Antibody variants against a Methylophaga peptidase

The target was a peptidase from Methylophaga: MLFILPCHNLQADEDADRARMLKQRGDILPLEQVIQSAMAVKSGQILETELDEEDGRYIYELEILDDRGQVWELELDASTAELIELESED

The starting antibody Fv, numbered sequentially along each chain: VH: EVQLVQSGAEVKKPGSSVKVSCKASGYDFNKKAISWVRQAPGQGLEWMGVIKIKKGRTNYAQKFQGRVTITADESTSTAYMELSSLRSEDTAVYYCARSLRNSAYYIGHWGQGTLVTVSS VL: NFMLTQPHSVSESPGKTVTISCTRSSGSIGSSFVQWYQQRPGSAPTTVIYENKYRPSGVPDRFSGSIDSSSNSASLTISGLKTEDEADYYCQSSDSSKKVIVFGGGTKLTVL

The two are predicted to dock like this:
Amino acid sequence: MLFILPCHNLQADEDADRARMLKQRGDILPLEQVIQSAMAVKSGQILETELDEEDGRYIYELEILDDRGQVWELELDASTAELIELESED
Amino acid sequence: EVQLVQSGAEVKKPGSSVKVSCKASGYDFNKKAISWVRQAPGQGLEWMGVIKIKKGRTNYAQKFQGRVTITADESTSTAYMELSSLRSEDTAVYYCARSLRNSAYYIGHWGQGTLVTVSS
Amino acid sequence: NFMLTQPHSVSESPGKTVTISCTRSSGSIGSSFVQWYQQRPGSAPTTVIYENKYRPSGVPDRFSGSIDSSSNSASLTISGLKTEDEADYYCQSSDSSKKVIVFGGGTKLTVL
């Protein structure tokens, strides 16, 4: 079972509402499926998720803390769950 | 509409510093990275460094490490590039450029450029 | 770091098609995305292709981008050439593990 630790603020609430609407329209995959794809690339604790749009394309940006204490930034296509970018924060 | 508006041209003496500003509008400033790229007269584009605004994290091209400082002010949506110990070969047009996404590695939008002339 | 090599100049007549190459010196061209920028004389660069093949809004569809893994290169193709296409063109890629951005040397396109 995928476990997400929530860290809520006004921006996160707006992102969640937007993501729910886009999922209902079929424009993006469920966040849980995108997280499964991200965890297959980098396992760990999800610190943050953000939904972003660029030129009509929806991107999930995630931060994952690995078991060595390193933070990773991931970008995945929200409609396909394909990995777009992986970068360590250090 | 995304806009990056840079400060005006500067004339500097060797050994001095220059600080160029880049005011961003039309998007959420802390969700994209800002790169600085320069172009010497008749030359190509040369990447200097990048800042990820949200966390203030910078990466500099090795050539400029120790001479360049890139900063940002979220309250004014403005990025800055400061280049110290100027030499005549630093004469160039300096561009700020916004990343396509939070990833720093894909430049999408460009400022109008700032000519910095270094002469004695 | 790797280099991106472009021809110094290309020329072609209005209405024709030109292809500008961008060859990566080490590592796979496919390991990172390629962008293409147009720079008209006296102007800032503008993006004409991002992520190998996509056009920003407002860029005409006669601009296209492609990747060829066998030659380890990217290409910008401009069909139906117009005189306003006369500009310098730069490819750009990156190495995220080394956290660097790399530009090609630029190609001057002349439309005769």

All structures and effects on binding are a model's presumably reasonable guesses, and none was measured.

The first step made two changes in CDR-H3, VH S103R and Y105P. The serine's backbone had hydrogen-bonded to target E75, and the tyrosine had bonded to and rested against target E87. The predicted outcome was a loss of binding. No reliable pose emerged, so neither change could be singled out, although proline may have distorted the loop.

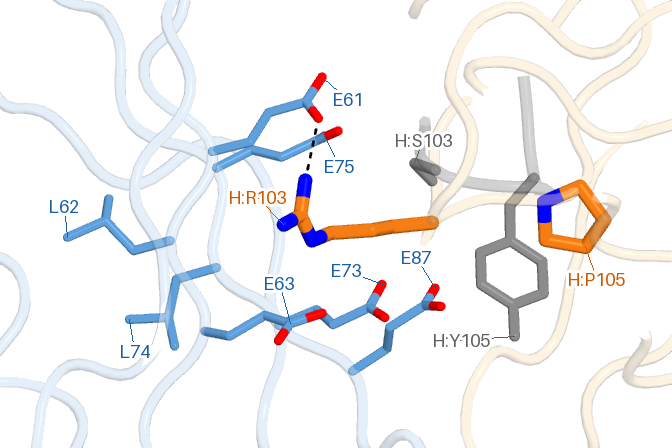
VH S103R and Y105P near target E75 and E87, with old side chains gray, new ones orange and target residues blue. Here and below, any dashes link polar atoms that lie close in one sampled model; the text counts only contacts that most of the models share.

The second step, again from the start, combined VH K52Q in CDR-H2 with VH Y105D. The lysine had formed salt bridges with target E73 and E87, the latter also the tyrosine's partner. With these changes, modelled binding declined steeply. The pose was uncertain, but removing a positive charge and adding a negative one beside glutamates was a likely cause.

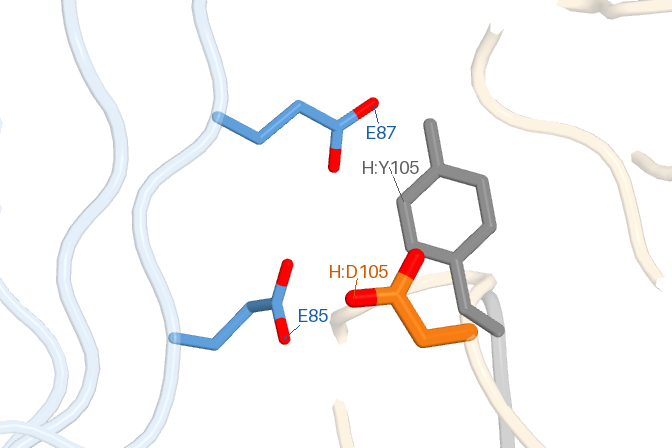
VH Y105D near target E85 and E87, laid onto the earlier design's pose.

Next came VL S96Y in CDR-L3, where the serine had hydrogen-bonded to target E85. This variant was predicted to underperform the start by a wide margin. It could not be placed reliably on the target; perhaps the ring needed more room than the site offered.

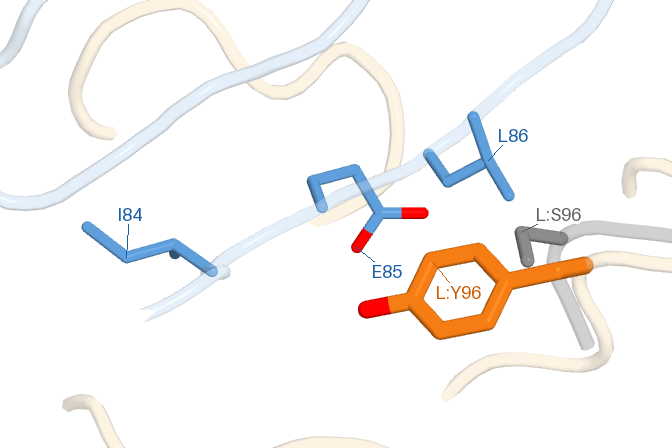
VL S96Y near target I84, E85 and L86, laid onto the earlier design's pose.

The fourth step paired VH Y106K in CDR-H3 with VL Y54K in CDR-L2. The VH tyrosine had hydrogen-bonded to target E85, while the VL tyrosine had no consistent partner. The computed outcome was an improvement, and both changes were carried forward. VH K106 formed salt bridges with target E75 and E85, whereas VL K54 lay against the similarly charged target R57. The bridges seemed the likelier benefit, though neither change was made alone.

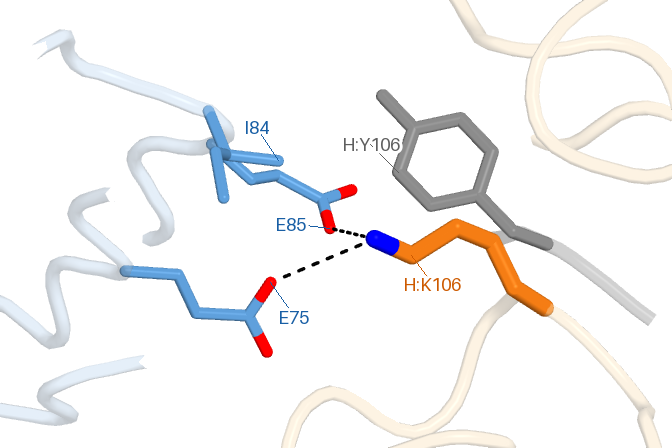
VH Y106K with target E75, I84 and E85.

VL K54Q then replaced the lysine lying against target R57. Predicted binding held steady, and the lysine stayed. Glutamine only grazed that arginine, suggesting that the neighboring positive charges had cost little.

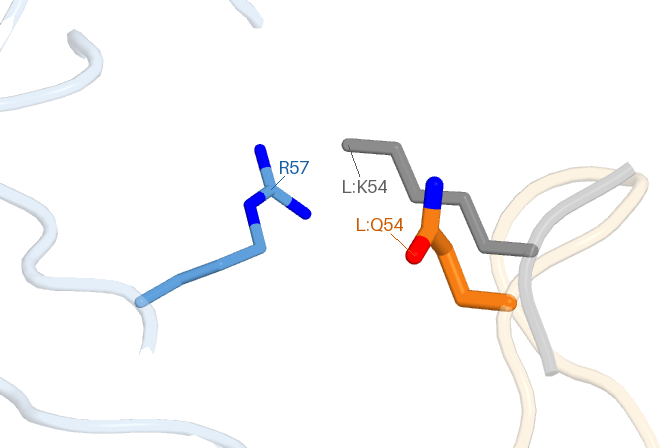
VL K54Q beside target R57.

The sixth step made VL F33Y in CDR-L1, whose ring had rested on target I84. In the predictions it roughly matched the best design so far and was not kept. Tyrosine hydrogen-bonded to the backbone of target I84, perhaps merely replacing a bond to water.

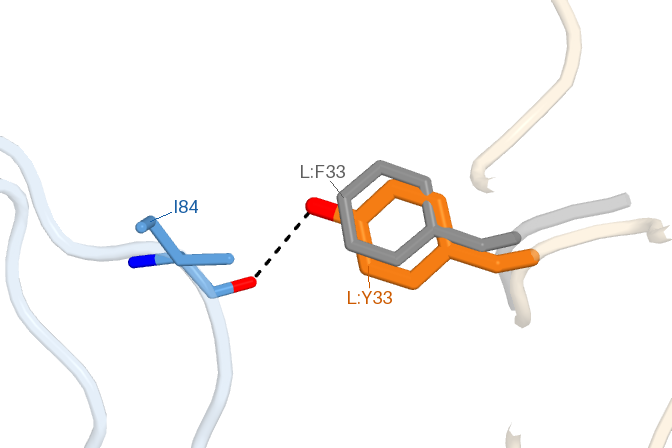
VL F33Y beside target I84.

The seventh step made VH L100R in CDR-H3, where leucine had only brushed target D52 and E54. The outcome was a large predicted improvement, and the change was kept. Arginine lay against target I59 and bridged to E54, E61 and E75, which probably outweighed its closeness to target R57. Its neighbor VH R101 moved away from target I59 to pair with E48 and E50.

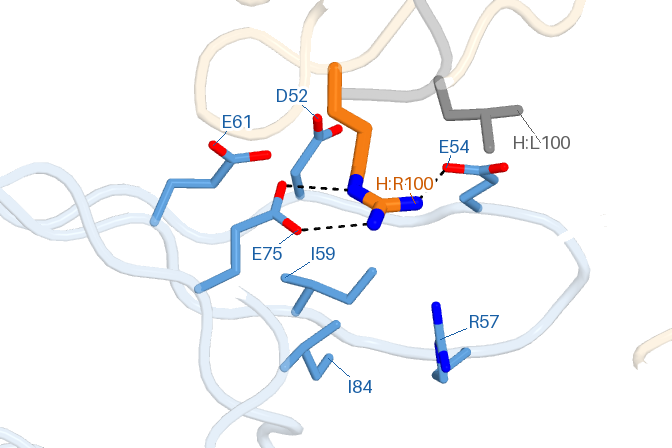
VH L100R among target E54, R57, I59, E61 and E75.

The eighth step combined VH R100G, VH N102M and VL F33Y. The arginine had held the glutamate cluster, and the phenylalanine had touched target E85. The asparagine, also in CDR-H3, had hydrogen-bonded to target E61 and the backbone of L62 and L74. Modelled binding fell sharply. Glycine made no lasting contact, methionine packed without those hydrogen bonds, and tyrosine reached target E82 and I84. Since VL F33Y had been neutral earlier, the VH changes were the likelier cause, through lost polar contacts or a looser loop.

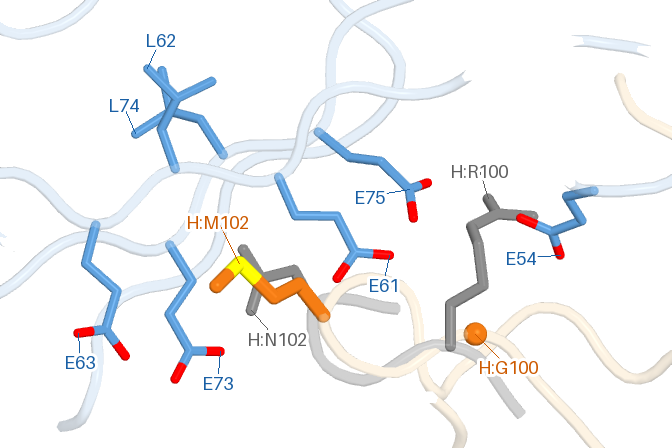
VH N102M and R100G with target E54, E61, E73 and E75.

The ninth step joined VH N102L, at that hydrogen-bonding asparagine, to VL K99R in CDR-L3, where lysine had bonded to the backbone of target S88 and touched D90. The pair was predicted to underperform the best design so far. Arginine kept the backbone bond, but leucine sat against target E61, E73 and E75 without hydrogen bonds, and VH R100 lost its bridge to target E61. A nonpolar side chain probably suited these carboxylates poorly.

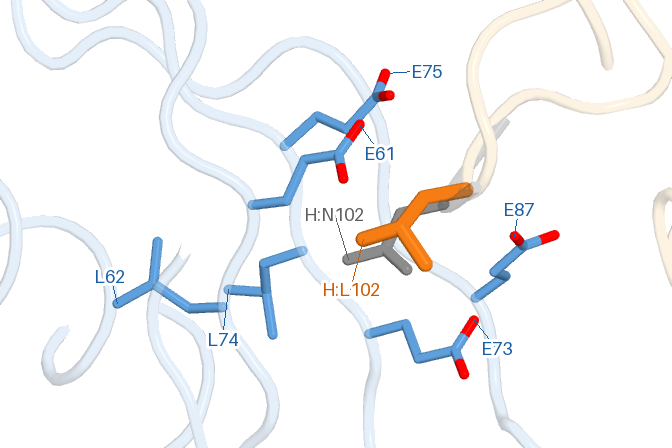
VH N102L with target E61, E73, E75 and E87.

The tenth step paired VH N102L with VH Y105W, whose tyrosine by then bonded to and rested on target E85. The computed outcome was a large loss. Tryptophan preserved both contacts, and leucine again lay among glutamates. Salt bridges shifted nearby, with VH K106 losing target E75, so the two changes together may have unsettled the loop.

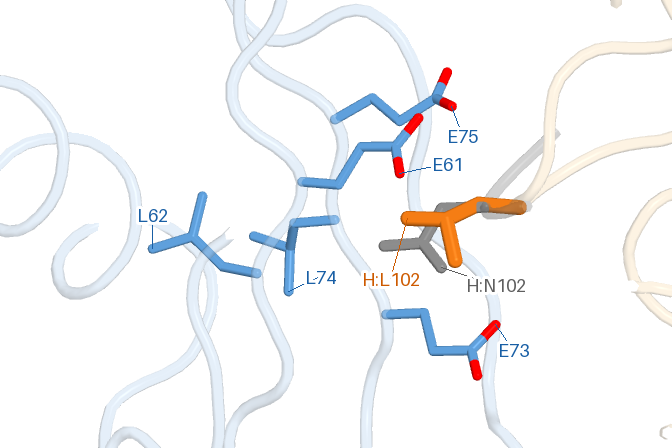
VH N102L with target E61, E73, L74 and E75.

The eleventh step made VH R100L, R101Y and Y105H. VH R100 had bridged to target E54, E61 and E75, VH R101 to target E48 and E50, and the tyrosine had bonded to target E85. With all three introduced, predicted binding improved, and this became the best design so far. VH Y101 lay across target D52, E53, E54 and I59 and hydrogen-bonded to the backbone of target R57. Leucine touched target E54, and histidine kept the bond to E85. The new ring's packing may have offset the lost bridges and some lost VH N102 bonds, but no change was isolated.

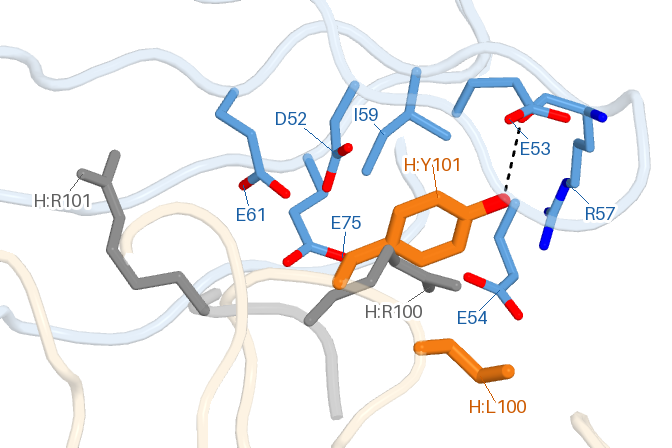
VH R101Y and R100L near target D52, E54, R57 and I59, with the old binder laid onto the new pose.

VL R55H followed in CDR-L2, where arginine had scarcely reached target D55. It ranked about level in the predictions and was not kept. Histidine made equally little contact, so the position was probably peripheral.

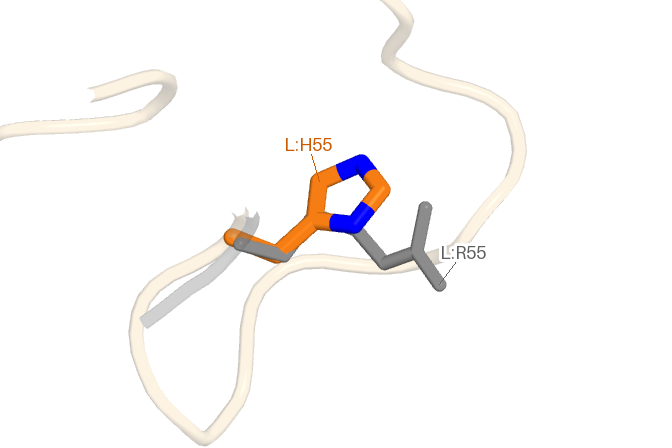
VL R55H, with no target residue close enough to draw.

The thirteenth step combined VH N30Y in CDR-H1 with VH K52N and H105K. The asparagine had grazed target E50, the lysine had bridged to E73 and E87, and the histidine had bonded to E85. The predicted outcome was a loss. VH Y30 touched target H8 and VH K105 bridged to target E85 and E87, but VH N52 had no steady partner and VH Y101 lost part of its footing. As in the second step, removing VH K52 was a plausible cause.

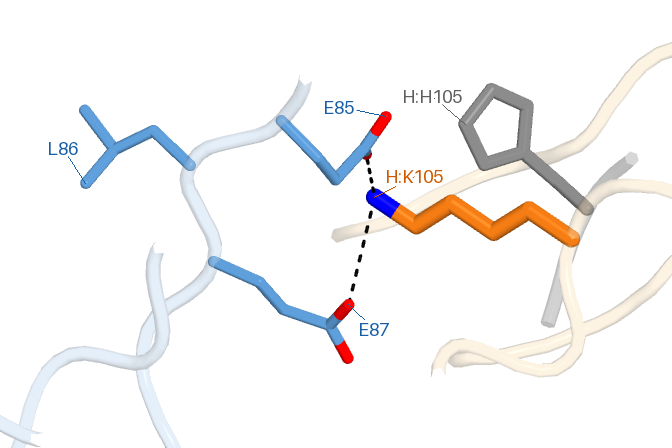
VH H105K with target E85, L86 and E87.

VL K98R in CDR-L3 then replaced a lysine paired with target E85. Modelled binding held steady, and the lysine stayed. Arginine kept the bridge and also touched target E87, suggesting that either positive side chain served.

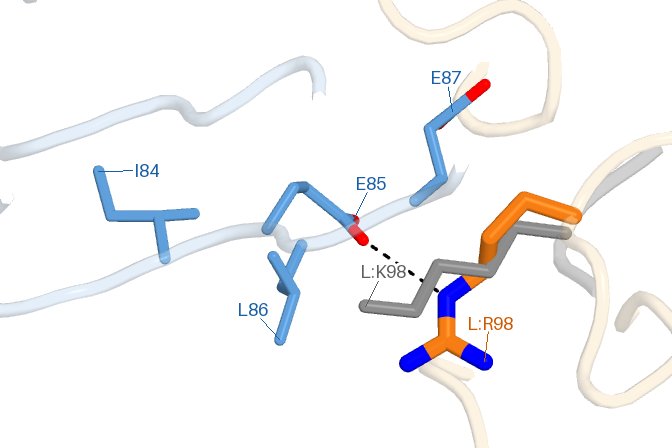
VL K98R with target E85 and E87.

The fifteenth step made VH K31L in CDR-H1 and VH K55R in CDR-H2. The first lysine had bridged to target D15 near R18, touched E50 and D52, and bonded to the L51 backbone; the second had bridged to target E63 and E89. The variant roughly matched the best design so far in predicted binding and was set aside. Leucine kept the packing, and arginine traded target E89 for E48. Relief of repulsion from target R18 may have balanced the lost bonds.

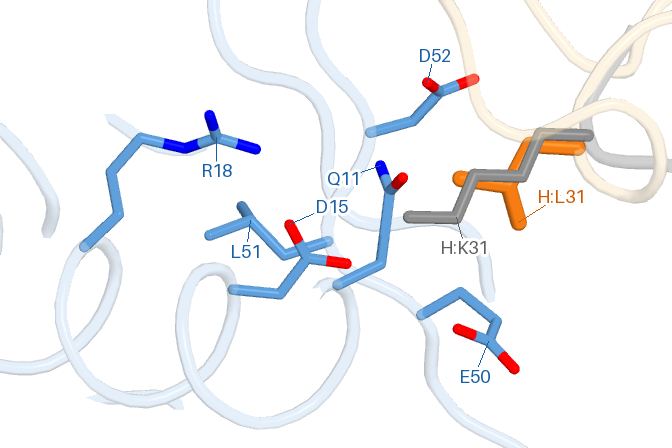
VH K31L with target D15, R18, E50, L51 and D52.

The best design overall came from the eleventh step and was predicted to bind far better than the start. It carried VH R101Y, Y105H and Y106K with VL Y54K: VH: EVQLVQSGAEVKKPGSSVKVSCKASGYDFNKKAISWVRQAPGQGLEWMGVIKIKKGRTNYAQKFQGRVTITADESTSTAYMELSSLRSEDTAVYYCARSLYNSAHKIGHWGQGTLVTVSS VL: NFMLTQPHSVSESPGKTVTISCTRSSGSIGSSFVQWYQQRPGSAPTTVIYENKKRPSGVPDRFSGSIDSSSNSASLTISGLKTEDEADYYCQSSDSSKKVIVFGGGTKLTVL

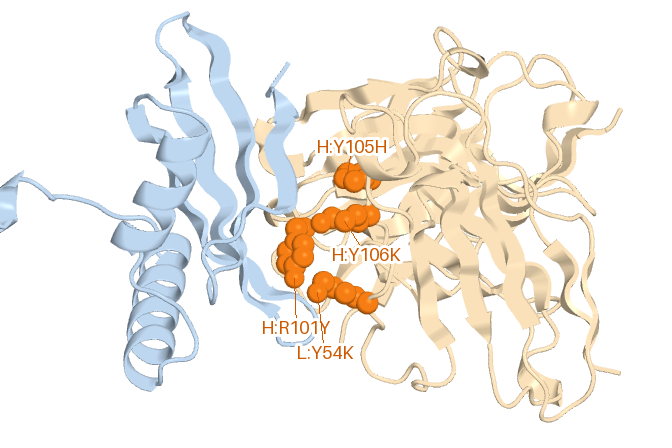
The final complex, with the target pale blue, the binder pale orange and side chains that differ from the start as orange spheres.

Taken together, the predictions favored positive side chains spread over the target's acidic strands: VH K32 and R98 at target E54, VH K52 at E73 and E87, VH K54 at E48 and E50, and VH K106 at E75 and E85. Lysine or arginine served at VH 55 and VL 98. Charge was not the whole story, since arginine clearly beat leucine at VH 100 as a single change, yet the best combination had leucine there, tyrosine at VH 101 lying across the strands, and histidine at VH 105 bonding to target E85.

The predictions also favored small polar residues at VH 102, VH 103 and VL 96. They went against a bulky ring at VL 96 and, on the evidence of combined changes only, against losing VH K52, nonpolar side chains at VH 102, glycine at VH 100, and proline, aspartate or tryptophan at VH 105.